Target, a type II toxin-antitoxin system HicB family antitoxin from Negativicutes: MEKMAYPVIFEKENDGYFVTVPDLNINTQGENLPEAIMMARDLISLYILDNEEEGKKIALPNTVKFELSKGAILSYVDIDMASYRKKYGSKTVKKNCTIPAWLNNKAEELNINFSKTLQEALMKKIS

Starting minibinder, 82 residues: NKNKEELKKILEKFIAFLRRAAKKYGGDEKIFNNMKKYIVLIIRQSTDKKIKESLLEVIDALEAKGQDVSEVRAVVEKAPVD

Predicted complex (target, then binder):
Amino acid sequence: MEKMAYPVIFEKENDGYFVTVPDLNINTQGENLPEAIMMARDLISLYILDNEEEGKKIALPNTVKFELSKGAILSYVDIDMASYRKKYGSKTVKKNCTIPAWLNNKAEELNINFSKTLQEALMKKIS
Amino acid sequence: NKNKEELKKILEKFIAFLRRAAKKYGGDEKIFNNMKKYIVLIIRQSTDKKIKESLLEVIDALEAKGQDVSEVRAVVEKAPVD
Repeated sequence: MEKMAYPVIFEKENDGYFVTVPDLNINTQGENLPEAIMMARDLISLYILDNEEEGKKIALPNTVKFELSKGAILSYVDIDMASYRKKYGSKTVKKNCTIPAWLNNKAEELNINFSKTLQEALMKKIS
Repeated sequence: NKNKEELKKILEKFIAFLRRAAKKYGGDEKIFNNMKKYIVLIIRQSTDKKIKESLLEVIDALEAKGQDVSEVRAVVEKAPVD
């Protein structure tokens, strides 16, 4: 799922807002509510990206029951992972593979970009 | 380029949070475990020397609060820089 909304808890402190994302057990802070929301969005997005790049699965939004302290704010924060991966997901890996010699030679004659071709084929299969 | 510069600014905001959290919450084991995750996340996303130095400063602050930072320090110290 490329677009998600996580429930986020904002707790007022003397110097801003403490931020908790229960489904992911992660925290951050902002000096005012708009910054806290922005920090939450960036933290959730970076956390998901890092876990995907490390081959780890992450929890989807599924918490429906919240124990909120007095004055806490609960809000859903939207994220767009397609956009975030496009902008910041530039890590690459090398894969060793074998292909028939005739296919390799034809591809080289046509000046085909092997990496781009592989990426396009993989993107098609995971869509 | 622009995207690399934008990511650096985002990571610097999280480092600023980590500095404040180390000072305010550095003795709390649950918060420390989450901070370790963020330190590792940041160093995986950047090869910037100043970011690495800033993370080592956060690690020093956590150690001063009594936390065992040997594992996360090793991860950060081994990370490549450009």

The site combines a helical, largely hydrophobic face of the target (Met39, Leu43, Leu46, Tyr47, Tyr88) with strand residues Phe18 and Asn25 to Gln29. Acidic side chains, including Glu13, Asp15, Glu35, Asp42, Asp50 and Glu54, lie in and around it. The binder meets this surface with its first two helices. Every structure and binding outcome here is computed, with nothing measured. The reference is the best design so far, initially the starting one.

Trial 1 makes Lys13→Arg + Arg20→Trp in the binder's first helix, where Lys13 rests on target Met39 and Arg20 only grazes target Gln29. The pair is expected to enhance affinity and becomes the reference. Arg13 keeps the Met39 contact, while Trp20 packs against target Asp15 and Phe18 and hydrogen-bonds to Asp15. The indole's broad surface may outweigh the polar contacts that binder Lys24 and Tyr25 lose, though neither substitution is tested alone.

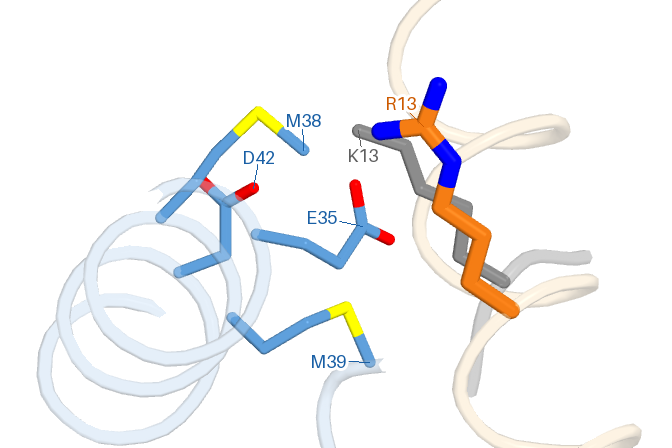
Lys13→Arg near target Glu35, Met38, Met39 and Asp42, with the old side chain gray, the new one orange and target residues blue. The close-ups each come from a single predicted structure, whose polar contacts are dashed; the text goes by what most predictions agree on, which may be fewer bonds.

Trial 2 tries Arg13→Tyr + Trp20→Tyr, replacing the side chains on target Met39 and on target Asp15 and Phe18. Predicted binding is reduced. Tyr13 hydrogen-bonds to target Glu35, and Tyr20 to target Glu13 and Asp15, but position 20 no longer packs on Phe18. The new hydrogen bonds may not repay the loss of indole packing and of a positive charge near acidic residues.

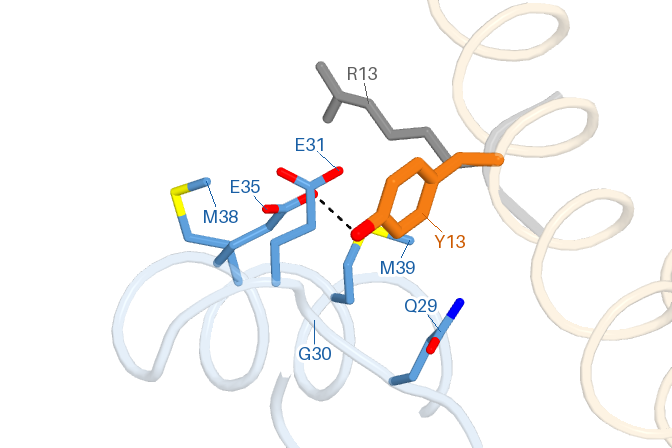
Arg13→Tyr beside target Glu35, Met38 and Met39.

Trial 3 introduces Leu11→Lys + Arg13→Ser. Binder Leu11 lightly brushes target Leu46, and Arg13 lies on target Met39. This is predicted to impair binding severely. No reliable bound arrangement emerges, so there are no new contacts to read. A charge beside Leu46 could be costly, as could a serine too short to cover Met39.

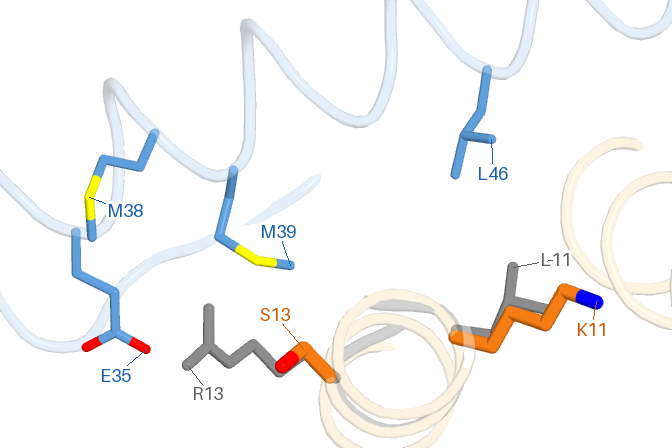
Arg13→Ser + Leu11→Lys, with target Glu35, Met38, Met39 and Leu46.

Trial 4 combines Asn3→His + Gln45→Met. Binder Asn3 touches target Lys87, while Gln45, in the second helix, hydrogen-bonds to target Asp50 and Glu53. The pair is expected to help and is carried forward. His3 stays on Lys87, and Met45 packs against target Leu49 and Asp50. Trading exposed hydrogen bonds for nonpolar contact is a plausible gain, but His3 may contribute too.

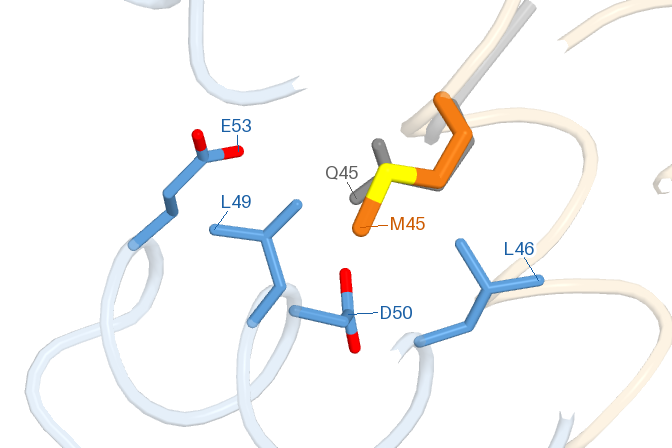
Gln45→Met among target Leu46, Leu49, Asp50 and Glu53.

Trial 5 makes Arg13→Leu + Phe14→Tyr. In the reference, Arg13 lies against target Met38 and Met39, and Phe14 against target Met39 and Leu43. Predicted binding is sharply reduced. Leu13 retains only Met39, while Tyr14 packs extensively and hydrogen-bonds to the target backbone at Met39 and Leu43. Burying a hydroxyl in this hydrophobic patch may cost more than those bonds return, although the missing arginine could also be responsible.

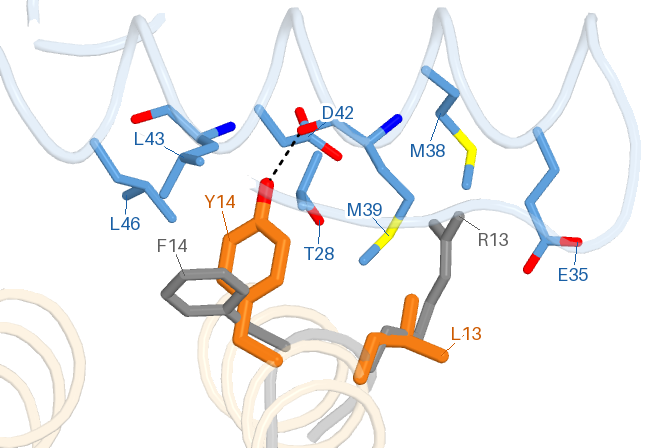
Phe14→Tyr + Arg13→Leu, with target Met38, Met39, Asp42, Leu43 and Leu46.

Trial 6 is the single substitution Ile10→His, at a binder position packed against target Asp42 and Tyr88. It is predicted to be very harmful, and the complex can no longer be modelled with confidence. A flat, polar imidazole is probably a poor replacement for a branched hydrocarbon in this space.

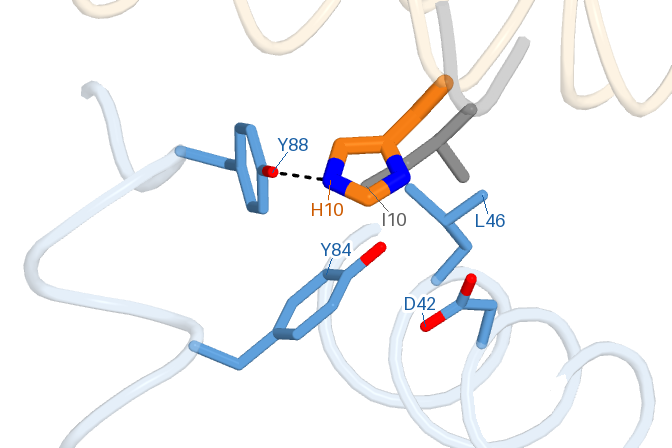
Ile10→His near target Asp42, Leu46, Tyr84 and Tyr88.

Trial 7 pairs Arg13→Met + Arg44→Val. Binder Arg13 contacts target Met38 and Met39, while Arg44 forms salt bridges with target Asp50 and Glu54, close to the like charge of target Lys56. The combination is expected to reduce affinity greatly. The model finds no dependable placement for the binder. Valine cannot make those salt bridges, and removing two positive charges probably weakens attraction to this acidic surface.

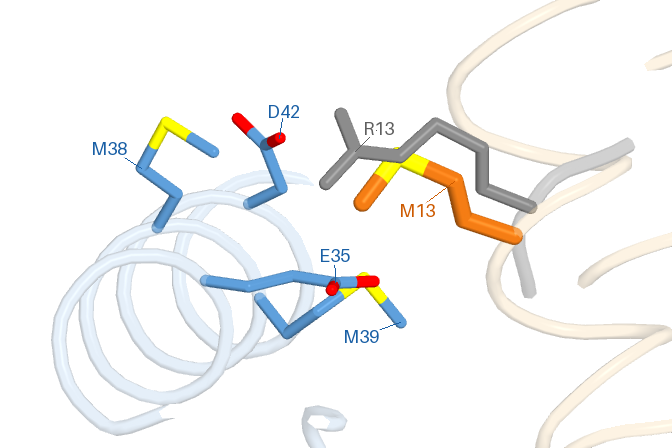
Arg13→Met beside target Glu35, Met38, Met39 and Asp42.

Trial 8 tests Arg13→Leu + Phe14→Arg, again changing the binder residues that cover target Met38, Met39 and Leu43. The result is expected to hurt badly. The binder shifts, with Leu13 moving onto target Glu35 and Arg14 forming a salt bridge with target Asp42 and a hydrogen bond to target Tyr84. Binder Glu6 and Ile10 lose target Tyr88. Arginine appears to find polar partners at the expense of the hydrophobic fit that phenylalanine supplied.

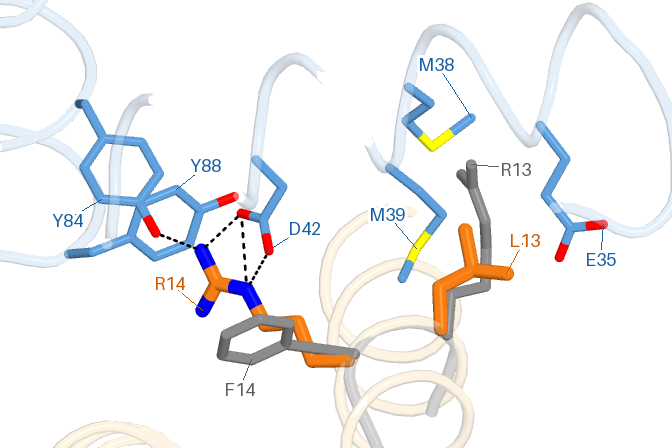
Phe14→Arg + Arg13→Leu, with the old binder laid onto the new pose near target Glu35, Met39, Asp42, Tyr84 and Tyr88.

Trial 9 makes Trp20→Arg + Met45→Lys. Binder Trp20 contacts target Asp15, Phe18 and Gln29, and Met45 lies on target Leu49 and Asp50. These substitutions are predicted to impair binding strongly. The binder settles differently, and neither new side chain holds a lasting contact. Nearby acids evidently do not guarantee salt bridges, and giving up packing at two separate places may loosen the whole interface.

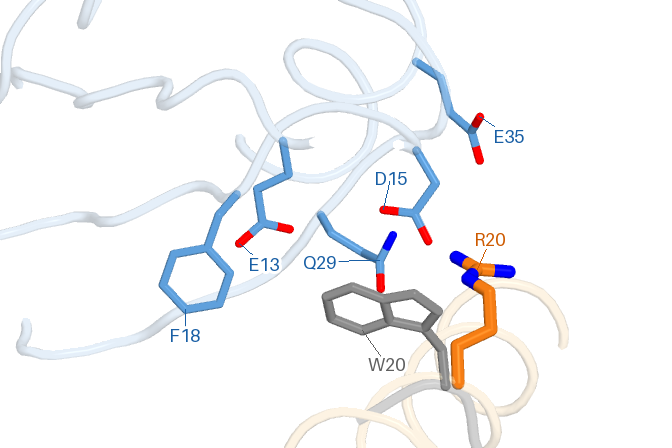
Trp20→Arg, with target Glu13, Asp15, Phe18 and Gln29.

Trial 10 changes only Tyr38→Leu in the second helix, where the tyrosine packs on target Ile26 and hydrogen-bonds to the backbone of target Asn27. Predicted binding is greatly improved, and this design becomes the reference. Leu38 itself makes only glancing contact with target Asn27 and Leu43, so its own contacts do not explain the gain. Elsewhere, binder Leu7 reaches target Leu46, Phe17 meets target Phe18, and Arg13 forms a salt bridge with target Glu35. The smaller side chain may let both helices seat more comfortably.

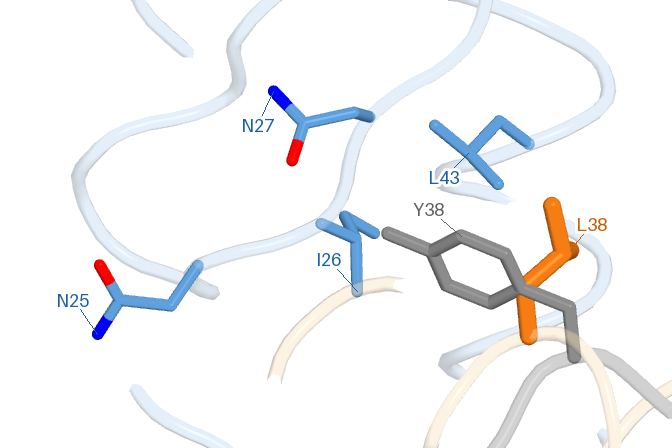
Tyr38→Leu beside target Asn25, Ile26, Asn27 and Leu43.

Trial 11 introduces His3→Asn + Met45→Arg. Binder His3 now touches target Lys87 and Tyr88, and Met45 touches target Leu46, Leu49 and Asp50. Predicted binding is essentially unchanged, so the reference stays. Asn3 keeps Lys87, while Arg45 retains Leu49, forms salt bridges with target Asp50 and Glu53, and hydrogen-bonds to target Ser90 and the Tyr88 backbone. These polar contacts may simply offset the packing lost.

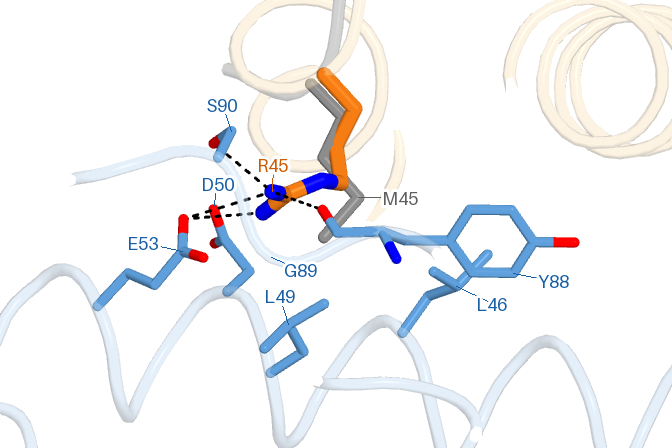
Met45→Arg among target Leu49, Asp50, Glu53, Tyr88 and Ser90.

Trial 12 tries Lys24→Asp + Lys30→Leu. Binder Lys24 has a salt bridge with target Glu13, and Lys30 scarcely reaches target Asn25. The pair is predicted to be harmless, but offers no clear gain and is not kept. Neither replacement makes a persistent target contact. Tolerance of even a charge reversal suggests that this peripheral salt bridge contributes little.

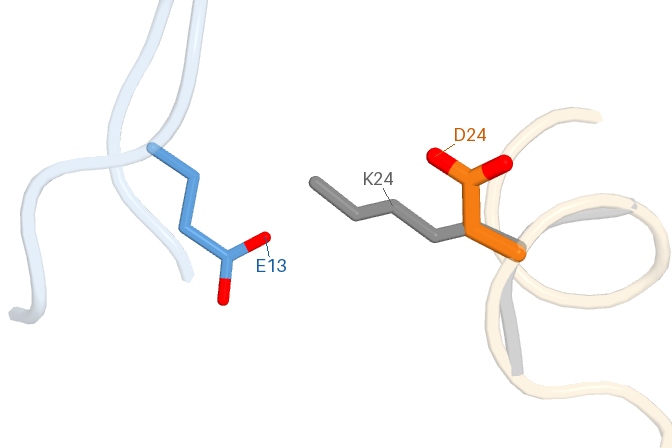
Lys24→Asp near target Glu13.

Trial 13 combines Leu7→Trp + Trp20→Asn. Binder Leu7 packs on target Leu46 and Tyr88, and Trp20 on target Glu13, Phe18 and Gln29. Together they are expected to reduce affinity substantially. Trp7 keeps Tyr88 but loses Leu46, and Asn20 offers just a hydrogen bond to Gln29. Both ends of the first helix give up packing, and either loss could account for the decline.

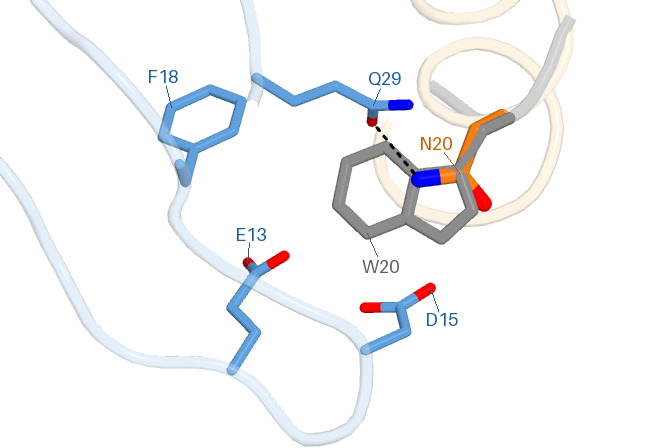
Trp20→Asn, with target Glu13, Asp15, Phe18 and Gln29.

Trial 14 makes Ile10→Trp + Arg44→Lys. Binder Ile10 sits on target Asp42 and Tyr88, while Arg44 pairs with target Asp50 and packs on target Glu54. This is predicted to be highly harmful. Trp10 extends to target Ser45, Leu46 and Tyr84, and Lys44 forms salt bridges with both acids. However, binder His3, Glu6 and Leu7 lose contacts with target Lys87, Tyr88 and Leu46, respectively. The bulky indole may pry away the start of the helix, though a cost from lysine cannot be excluded.

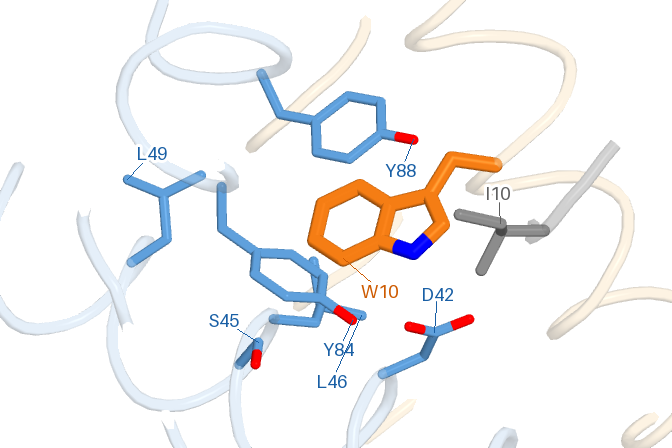
Ile10→Trp among target Asp42, Ser45, Leu46, Tyr84 and Tyr88.

Trial 15 tests Phe17→Ser alone, replacing a binder ring that lies across target Phe18, Asn27, Thr28 and Gln29. Predicted binding stays about the same, and the reference keeps Phe17. Ser17 still touches Thr28 and Gln29 and adds a hydrogen bond to Thr28. This fairly polar stretch of strand seems to accept a small hydroxyl in place of aromatic packing.

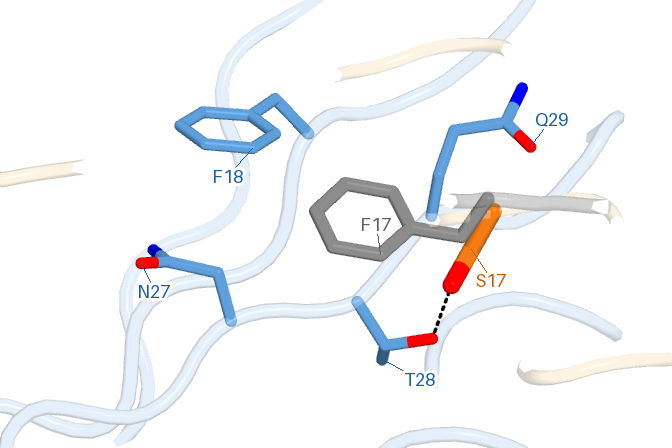
Phe17→Ser beside target Phe18, Asn27, Thr28 and Gln29.

Trial 16 makes Met45→Leu, where the binder's methionine spans target Leu46, Leu49 and Asp50. It is expected to have little effect on affinity and is not adopted. Leu45 contacts only Leu46, suggesting that methionine's longer reach is dispensable.

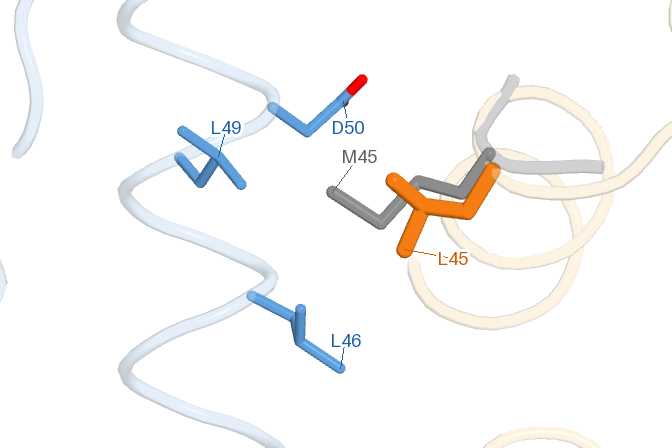
Met45→Leu near target Leu46, Leu49 and Asp50.

The best design overall comes from trial 10 and carries Asn3→His + Lys13→Arg + Arg20→Trp + Tyr38→Leu + Gln45→Met. Its interface is modelled with confidence, and its predicted binding is far better than that of the start.

Final sequence: NKHKEELKKILERFIAFLRWAAKKYGGDEKIFNNMKKLIVLIIRMSTDKKIKESLLEVIDALEAKGQDVSEVRAVVEKAPVD

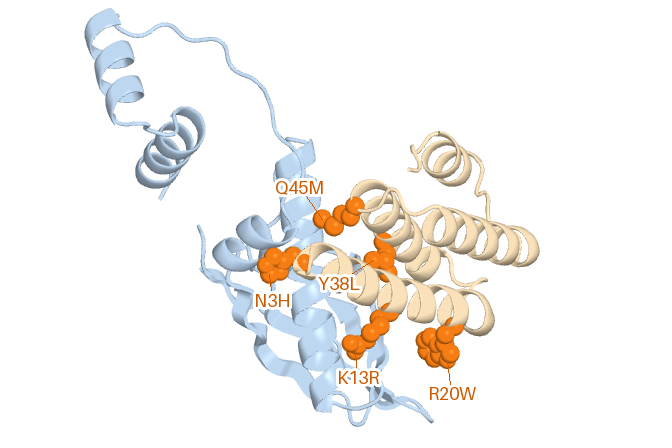
The final complex, with the target pale blue, the binder pale orange and side chains that differ from the start as orange spheres.

For this target, the predictions favor a closely fitted hydrophobic face, with binder Leu7, Ile10, Phe14 and Leu41 covering target Met39, Leu43, Leu46, Tyr47 and Tyr88. The clearest single-substitution evidence favors isoleucine over histidine at binder position 10 and leucine over tyrosine at 38. Paired substitutions also support Trp20 against target Phe18, Arg13 by target Met39 and Glu35, and Arg44 facing target Asp50 and Glu54, although their individual shares remain uncertain.

Binder positions 3, 17, 24 and 30 look more permissive, and 45 accommodates methionine, leucine or arginine. The predictions argue against extra bulk at binder positions 7, 10 and 38, polar groups at 10 and 14, and giving up the indole at 20. Added hydrogen bonds and salt bridges do not reliably improve predicted binding, especially when they come at the cost of the surrounding packing.